# Designing a minibinder for sodium/calcium exchanger regulatory protein 1-like

The target is sodium/calcium exchanger regulatory protein 1-like from Branchiostoma.

Target sequence: MADDSIAGKWKLDRSENFEEFLEEMGAPWIARKAAAKSSPTQEIIINGDQIEIKISSIMSTNIMKFTIGTEFESEWAKNKSKAIANWEDGKLVLKENGANGEIVTTRHVEGGELMMILNTPKGVVCKRIFKKSE

Starting binder sequence: MDEIEEELQELLSSDNPAMRKAAKKLKEVYKKLKKRKKKSSKKYKKVLKAIKELVKWIFKNRPLPDIEGLIDVIANSIEILAEMLKELQ

Computed backbone of the complex, before any changes:
């Protein structure tokens, strides 16, 4: 069920419904305007059941480390949420519970591109599509 | 210390290093805004409102800080605010 194809270094190429995702997350005007400038890189490192995902922006790098099947905490500002990731049908499926309900993020490779898909409680489906960078 | 400064100070104590760095830069932008003499201008008020809304979103609306590009959006928001600040007199 594990699929190492998502491993490697990736650069954001395009997004679908990112502004709708941000609106559901309560993002103010300035953040929605900033969305057009979003071009992070993502590095995925897989070592057995241990996974590290690094998302880098112009300002900083956010790092998430976890073990498949093992609940972990994710923190933003002063909020903590519980998350768990599993392999489902060849996709890495991350479920994170926060103040606004559960967000499900899936990752798989399709046509040589990394498909990062966010599903919100209100039914927004946001796609962030990355191309291999090296 | 006003409400924005208190919220920014709390974000500086976050366990998330990316959030601490973002809060530090946003605090610098806010400090520069407060030093402006023309606080009644339309541009000043727009920048102040945008800062308040961004801080409130980060602090109180509690966006999920996962592996998608939310920190990137916050970083770009701060850059836009910094550019708007440069255009103030």

All structures here, and the binding outcomes judged from them, are computed rather than measured.

## The start of helix 4 and its loop

Trial 1 makes G69→N in binder helix 4, where the glycine only grazes target F18, S38 and R128. The variant is predicted to bind no differently from the starting design and is set aside. N69 rests against target F18 and hydrogen-bonds to target R128, but binder E68 leaves target L118, perhaps offsetting the gain.

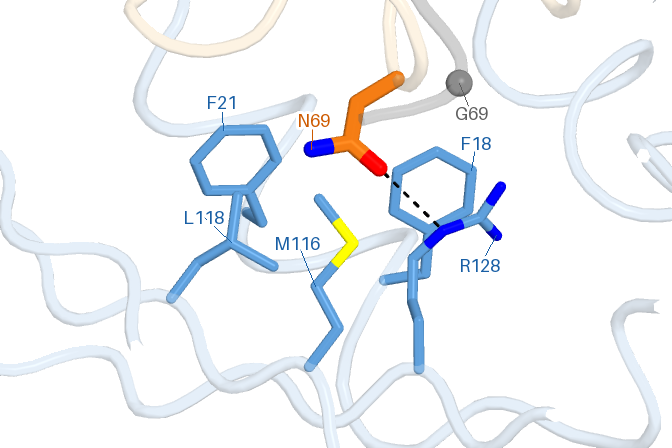
G69→N, with the old residue in gray, the new in orange, and target residues including F18 and R128 in blue. Only one of the repeated predictions is pictured each time, with dashes for its possible hydrogen bonds; the text counts only contacts that most of the models share.

Trial 2 combines P65→L, G69→R and I80→M in helix 4. P65 and G69 make only glancing contacts, while I80 lies against target I30, K33, A34 and K37. In the prediction, the variant seems to bind about as strongly as the starting design, which stays. L65 meets target F72, S74 and A83, R69 forms a salt bridge with target E96, and M80 loses target K37. Losses elsewhere may cancel the added contacts.

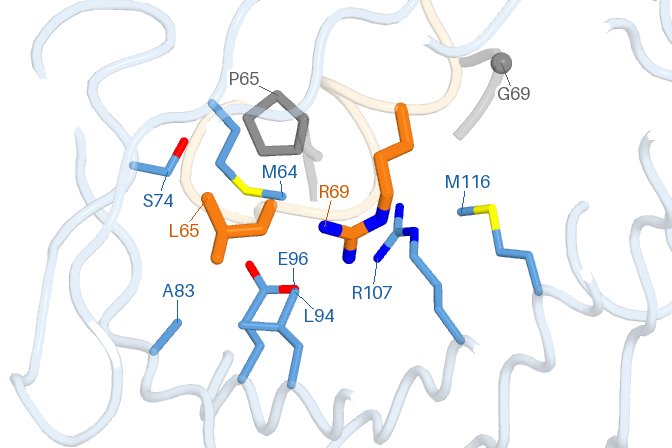
G69→R and P65→L near target S74, A83 and E96, with the old binder laid onto the new pose.

Trial 3 makes P63→G in the loop before helix 4, removing a proline that leans on target W76. Predicted recognition of the target is about equal, and the substitution is not kept. G63 only brushes target W76, so the proline's contact appears dispensable.

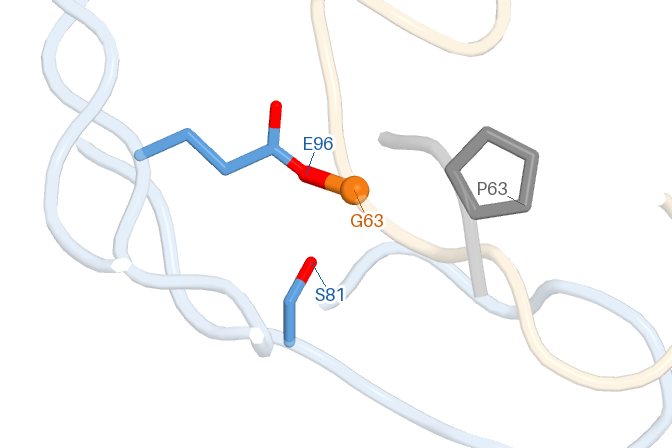
P63→G near target S81 and E96, with the old binder superimposed on the new pose.

## Helices 3 and 4 along the target's helical face

Trial 4 pairs E53→R in helix 3 with L81→R in helix 4. E53 touches target P28, and L81 touches target I30. Predicted binding is greatly diminished, and both are dropped. The binder cannot be placed reliably, so its new contacts are unknown. A charge beside the hydrophobic target I30 is a plausible cause, but neither substitution is tested alone.

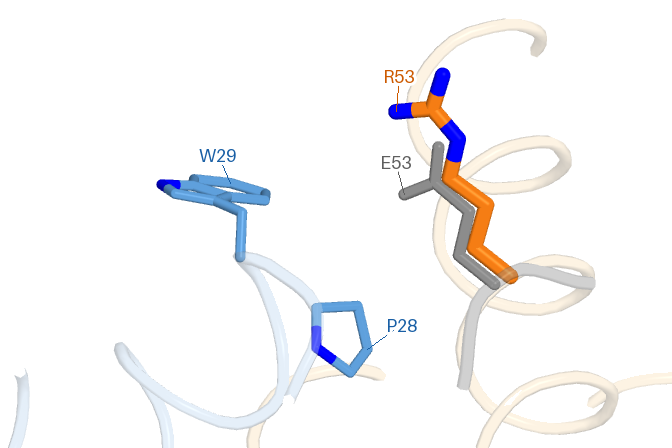
E53→R beside target P28 and W29.

Trial 5 makes W57→Y in helix 3. The tryptophan hydrogen-bonds to the backbone of target M25 and covers target G26, A27, P28 and A31. As a result of the substitution, predicted affinity is lost, so W57 stays. Tyrosine keeps the hydrogen bond but no longer reaches target A31, suggesting that the larger ring fits this surface better.

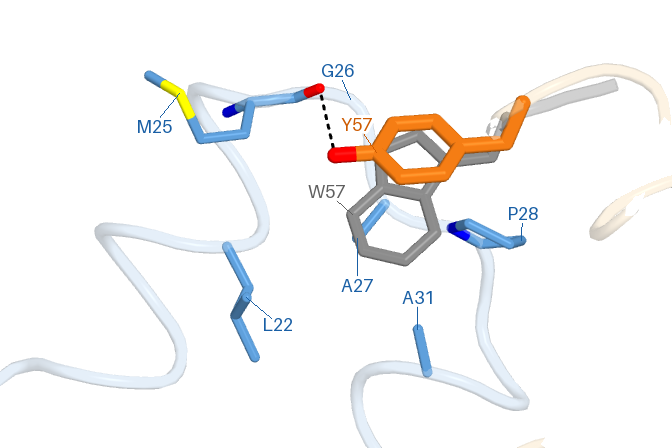
W57→Y beside target M25, G26, A27, P28 and A31.

Trial 6 makes N76→E in helix 4, where the asparagine touches target A34 and K37 and hydrogen-bonds to the latter's backbone. The result is a predicted improvement in binding, and this becomes the best design so far. E76 keeps both neighbors but loses the hydrogen bond, while binder V73 trades target L22 for A35. The negative charge may suit the positive target K37, although no salt bridge appears.

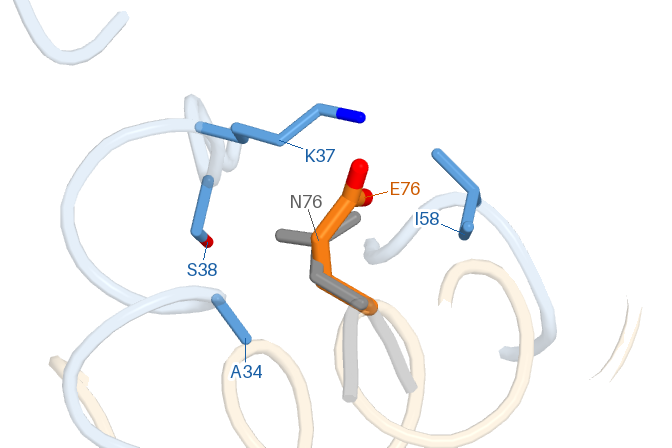
N76→E among target A34, K37, S38 and I58.

Trial 7 combines E53→V in helix 3 with V73→F in helix 4. E53 contacts target P28, and V73 sits against target F18, A31 and A35. This variant is predicted to be a far weaker binder than the best design so far and is discarded. V53 still touches target P28, whereas F73 meets target F18 and L22 and loses both alanines. The ring may be too bulky for the valine's site, though V53 could also contribute.

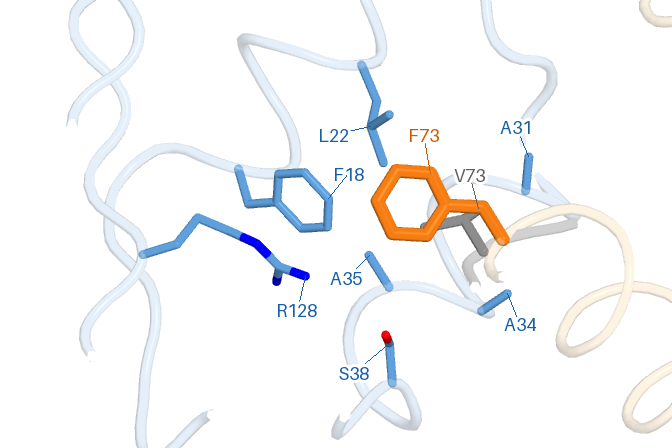
V73→F among target F18, L22, A31 and A35.

## Helix 4 and the surrounding contacts

Trial 8 makes L64→M in the loop and E68→L in helix 4. L64 touches target E96 and I103, and E68 touches target M116. The modelled variant seems to bind about as strongly as the best design so far and is not kept. M64 makes only faint contacts and L68 meets target N62 instead, so the original contacts appear to matter little.

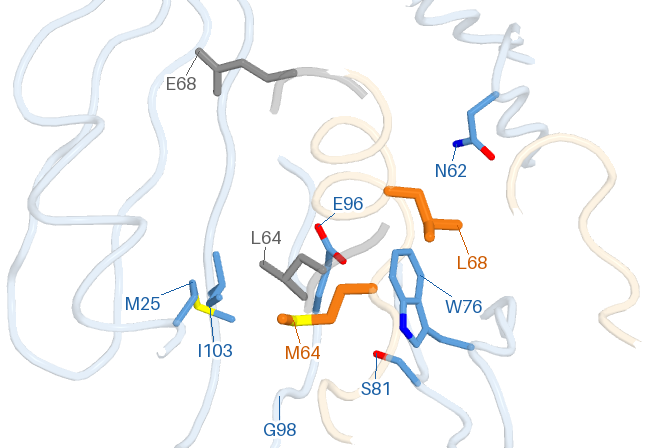
E68→L and L64→M near target N62, E96 and I103, with the old binder laid onto the new pose.

Trial 9 tests L64→M alone, again replacing the leucine beside target E96 and I103. Predicted recognition is essentially unchanged, and L64 stays. Methionine retains both contacts and adds target M25, suggesting that either hydrophobic side chain serves here.

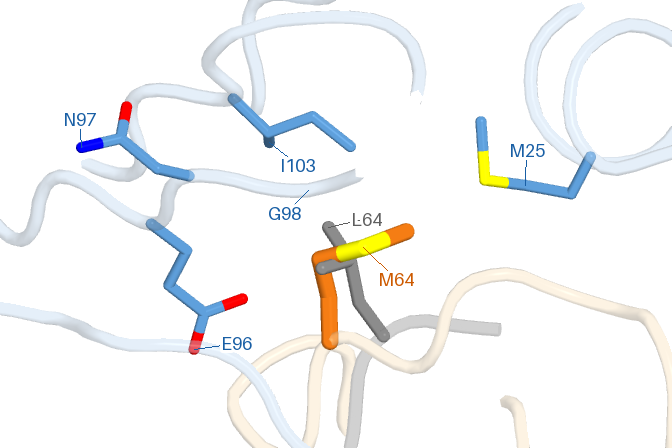
L64→M beside target M25, E96 and I103.

Trial 10 makes I67→L, L70→K and I78→R in helix 4. I67 grazes target N62, L70 grazes target L22, and I78 rests on target M59. Computed binding is sharply diminished, and all three are dropped. The binder shifts, and none of the new residues holds a steady contact. Placing two charges at hydrophobic positions may disturb how the helix seats.

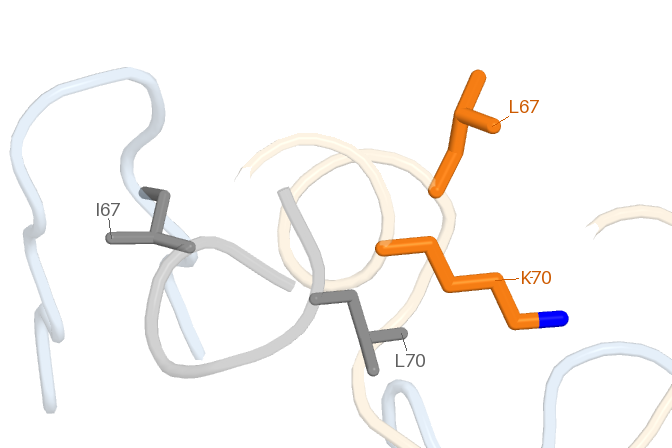
I67→L and L70→K, with the old binder laid onto the new pose and no target residue near enough to draw.

Trial 11 pairs M19→W in helix 2 with P63→E in the loop. Both original residues lie against target W76. Predicted affinity is lost as a result, and the pair is set aside. W19 has no stable contact, and E63 only skims target A77. Since losing the proline is tolerated in trial 3, the likelier causes are the bulk of W19, the charge of E63 or the loss of both contacts together.

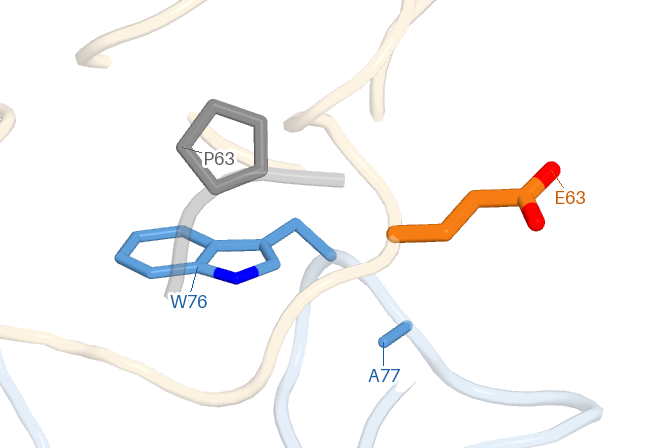
P63→E near target W76 and A77, with the old binder superimposed on the new pose.

Trial 12 combines E10→R in helix 1 with V73→I in helix 4. E10 forms a salt bridge with target K78, and V73 contacts target F18, A31 and A35. The prediction is a large regression in binding, so neither is kept. R10 puts a positive charge near target K78, while I73 keeps the valine's contacts and adds target A34. Repulsion, crowding or both could be responsible.

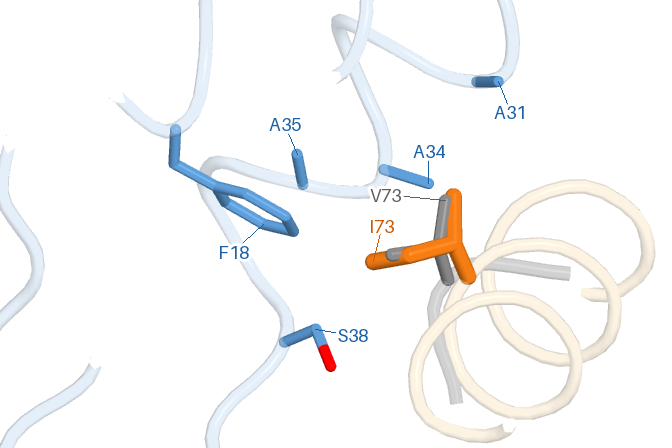
V73→I among target F18, A31, A34 and A35.

Trial 13 makes E53→D and K60→E in helix 3 and D66→I in helix 4. E53 touches target P28, K60 has no steady partner, and D66 forms a salt bridge with target R107. The variant is a stronger predicted binder than the best design so far, and all three carry forward. D53 still touches target P28, and E60 remains unengaged. I66 gives up the salt bridge but lies against target E96 and hydrogen-bonds to it through its own backbone. These changes point to position 66, though its effect is not isolated.

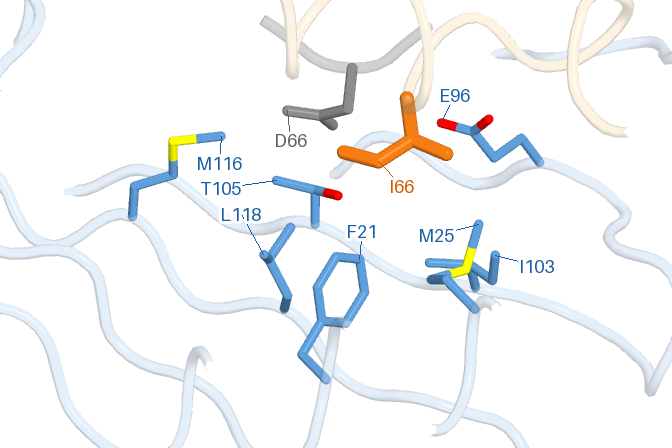
D66→I near target F21, E96 and I103.

## Helix 2 and the loop before helix 4

Trial 14 pairs A22→L in helix 2 with P63→G. A22 grazes target M59, and P63 now contacts target A77, N79 and K80. The modelled variant seems to bind more strongly and becomes the best design so far. Binder L22 settles against target M59, G63 makes only light contacts, and binder I66 gains target I103. Better hydrophobic packing by leucine is a plausible reason. Glycine was neutral in trial 3, but it may contribute in this altered background.

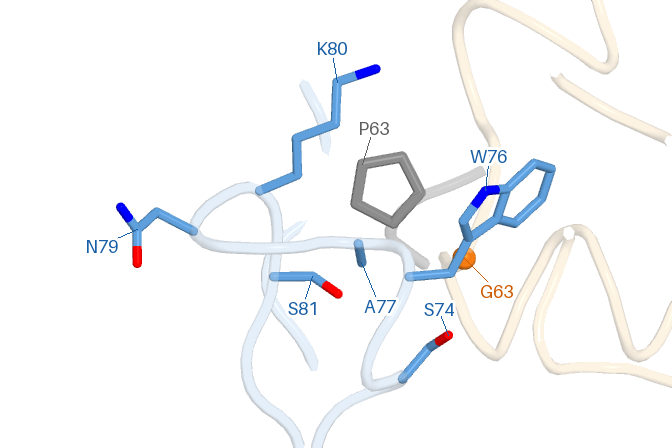
P63→G near target W76, A77, N79 and K80.

Trial 15 combines K21→M in helix 2 with G63→K. K21 touches target M59 and S60 and hydrogen-bonds to the former's backbone, while G63 brushes target S74, W76 and A77. Predicted recognition is poorer, and both are dropped. M21 retains only target S60, and the backbone of K63 hydrogen-bonds to target S81. The lost hold on target M59 may matter, as may the departure of binder L11 and S14 from target W76.

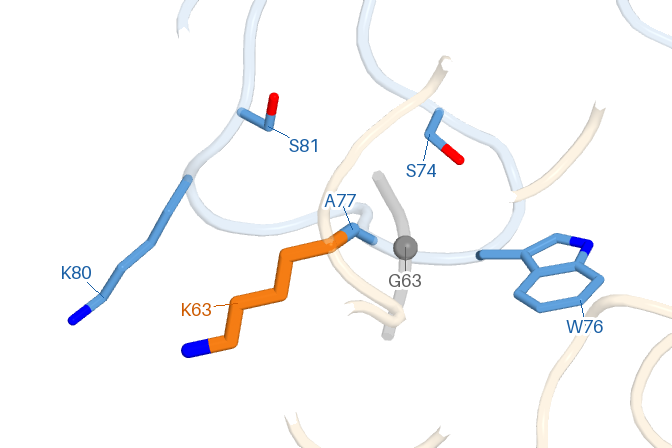
G63→K near target S74, W76, A77 and S81.

## Helix 3 at target W29

Trial 16 makes K46→R in helix 3, where the lysine lies along target W29. Predicted binding is preserved without a gain, so K46 stays. Arginine makes the same contact, probably because either long, positive side chain suits the aromatic ring.

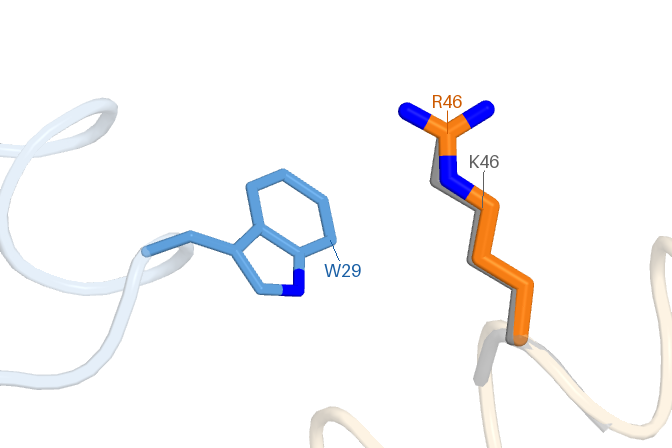
K46→R beside target W29.

## The whole interface

The best design overall comes from trial 14 and carries A22→L, E53→D, K60→E, P63→G, D66→I and N76→E. It is predicted to bind far better than the starting design, and its interface is modelled with confidence.

Final binder sequence: MDEIEEELQELLSSDNPAMRKLAKKLKEVYKKLKKRKKKSSKKYKKVLKAIKDLVKWIFENRGLPIIEGLIDVIAESIEILAEMLKELQ

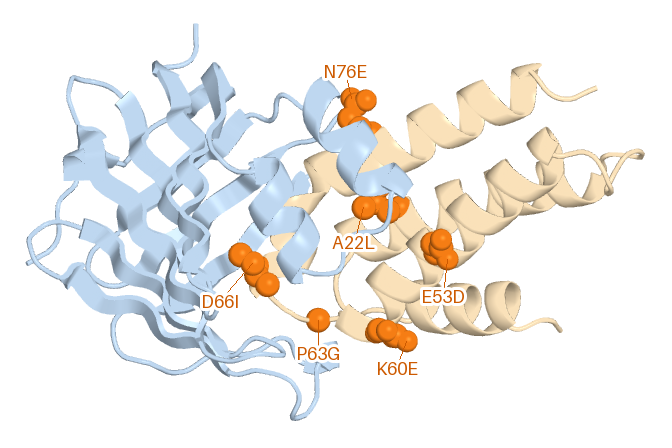
The final complex, with the target in pale blue, the binder in pale orange and the changed side chains as orange spheres.

The predictions favor a largely hydrophobic face on binder helix 4. I66 meets target F21 and I103, L70 and V73 meet target F18, and I80 and L81 cover target I30. Acidic residues accompany this face, with D72 bridging to target R128 and E76 beside target K37. On helix 3, tryptophan is preferred to tyrosine at position 57. Binder K21, L22 and I78 gather around target M59, offering a hydrogen bond and nonpolar packing.

Binder positions 46, 64 and 69 tolerate the substitutions tried, and glycine suffices at 63. With the caution that these were tested only in combinations, the predictions disfavor side chains larger than valine at 73, positive charges at 10, 70, 78 and 81, charged residues at 63, tryptophan at 19 and methionine at 21.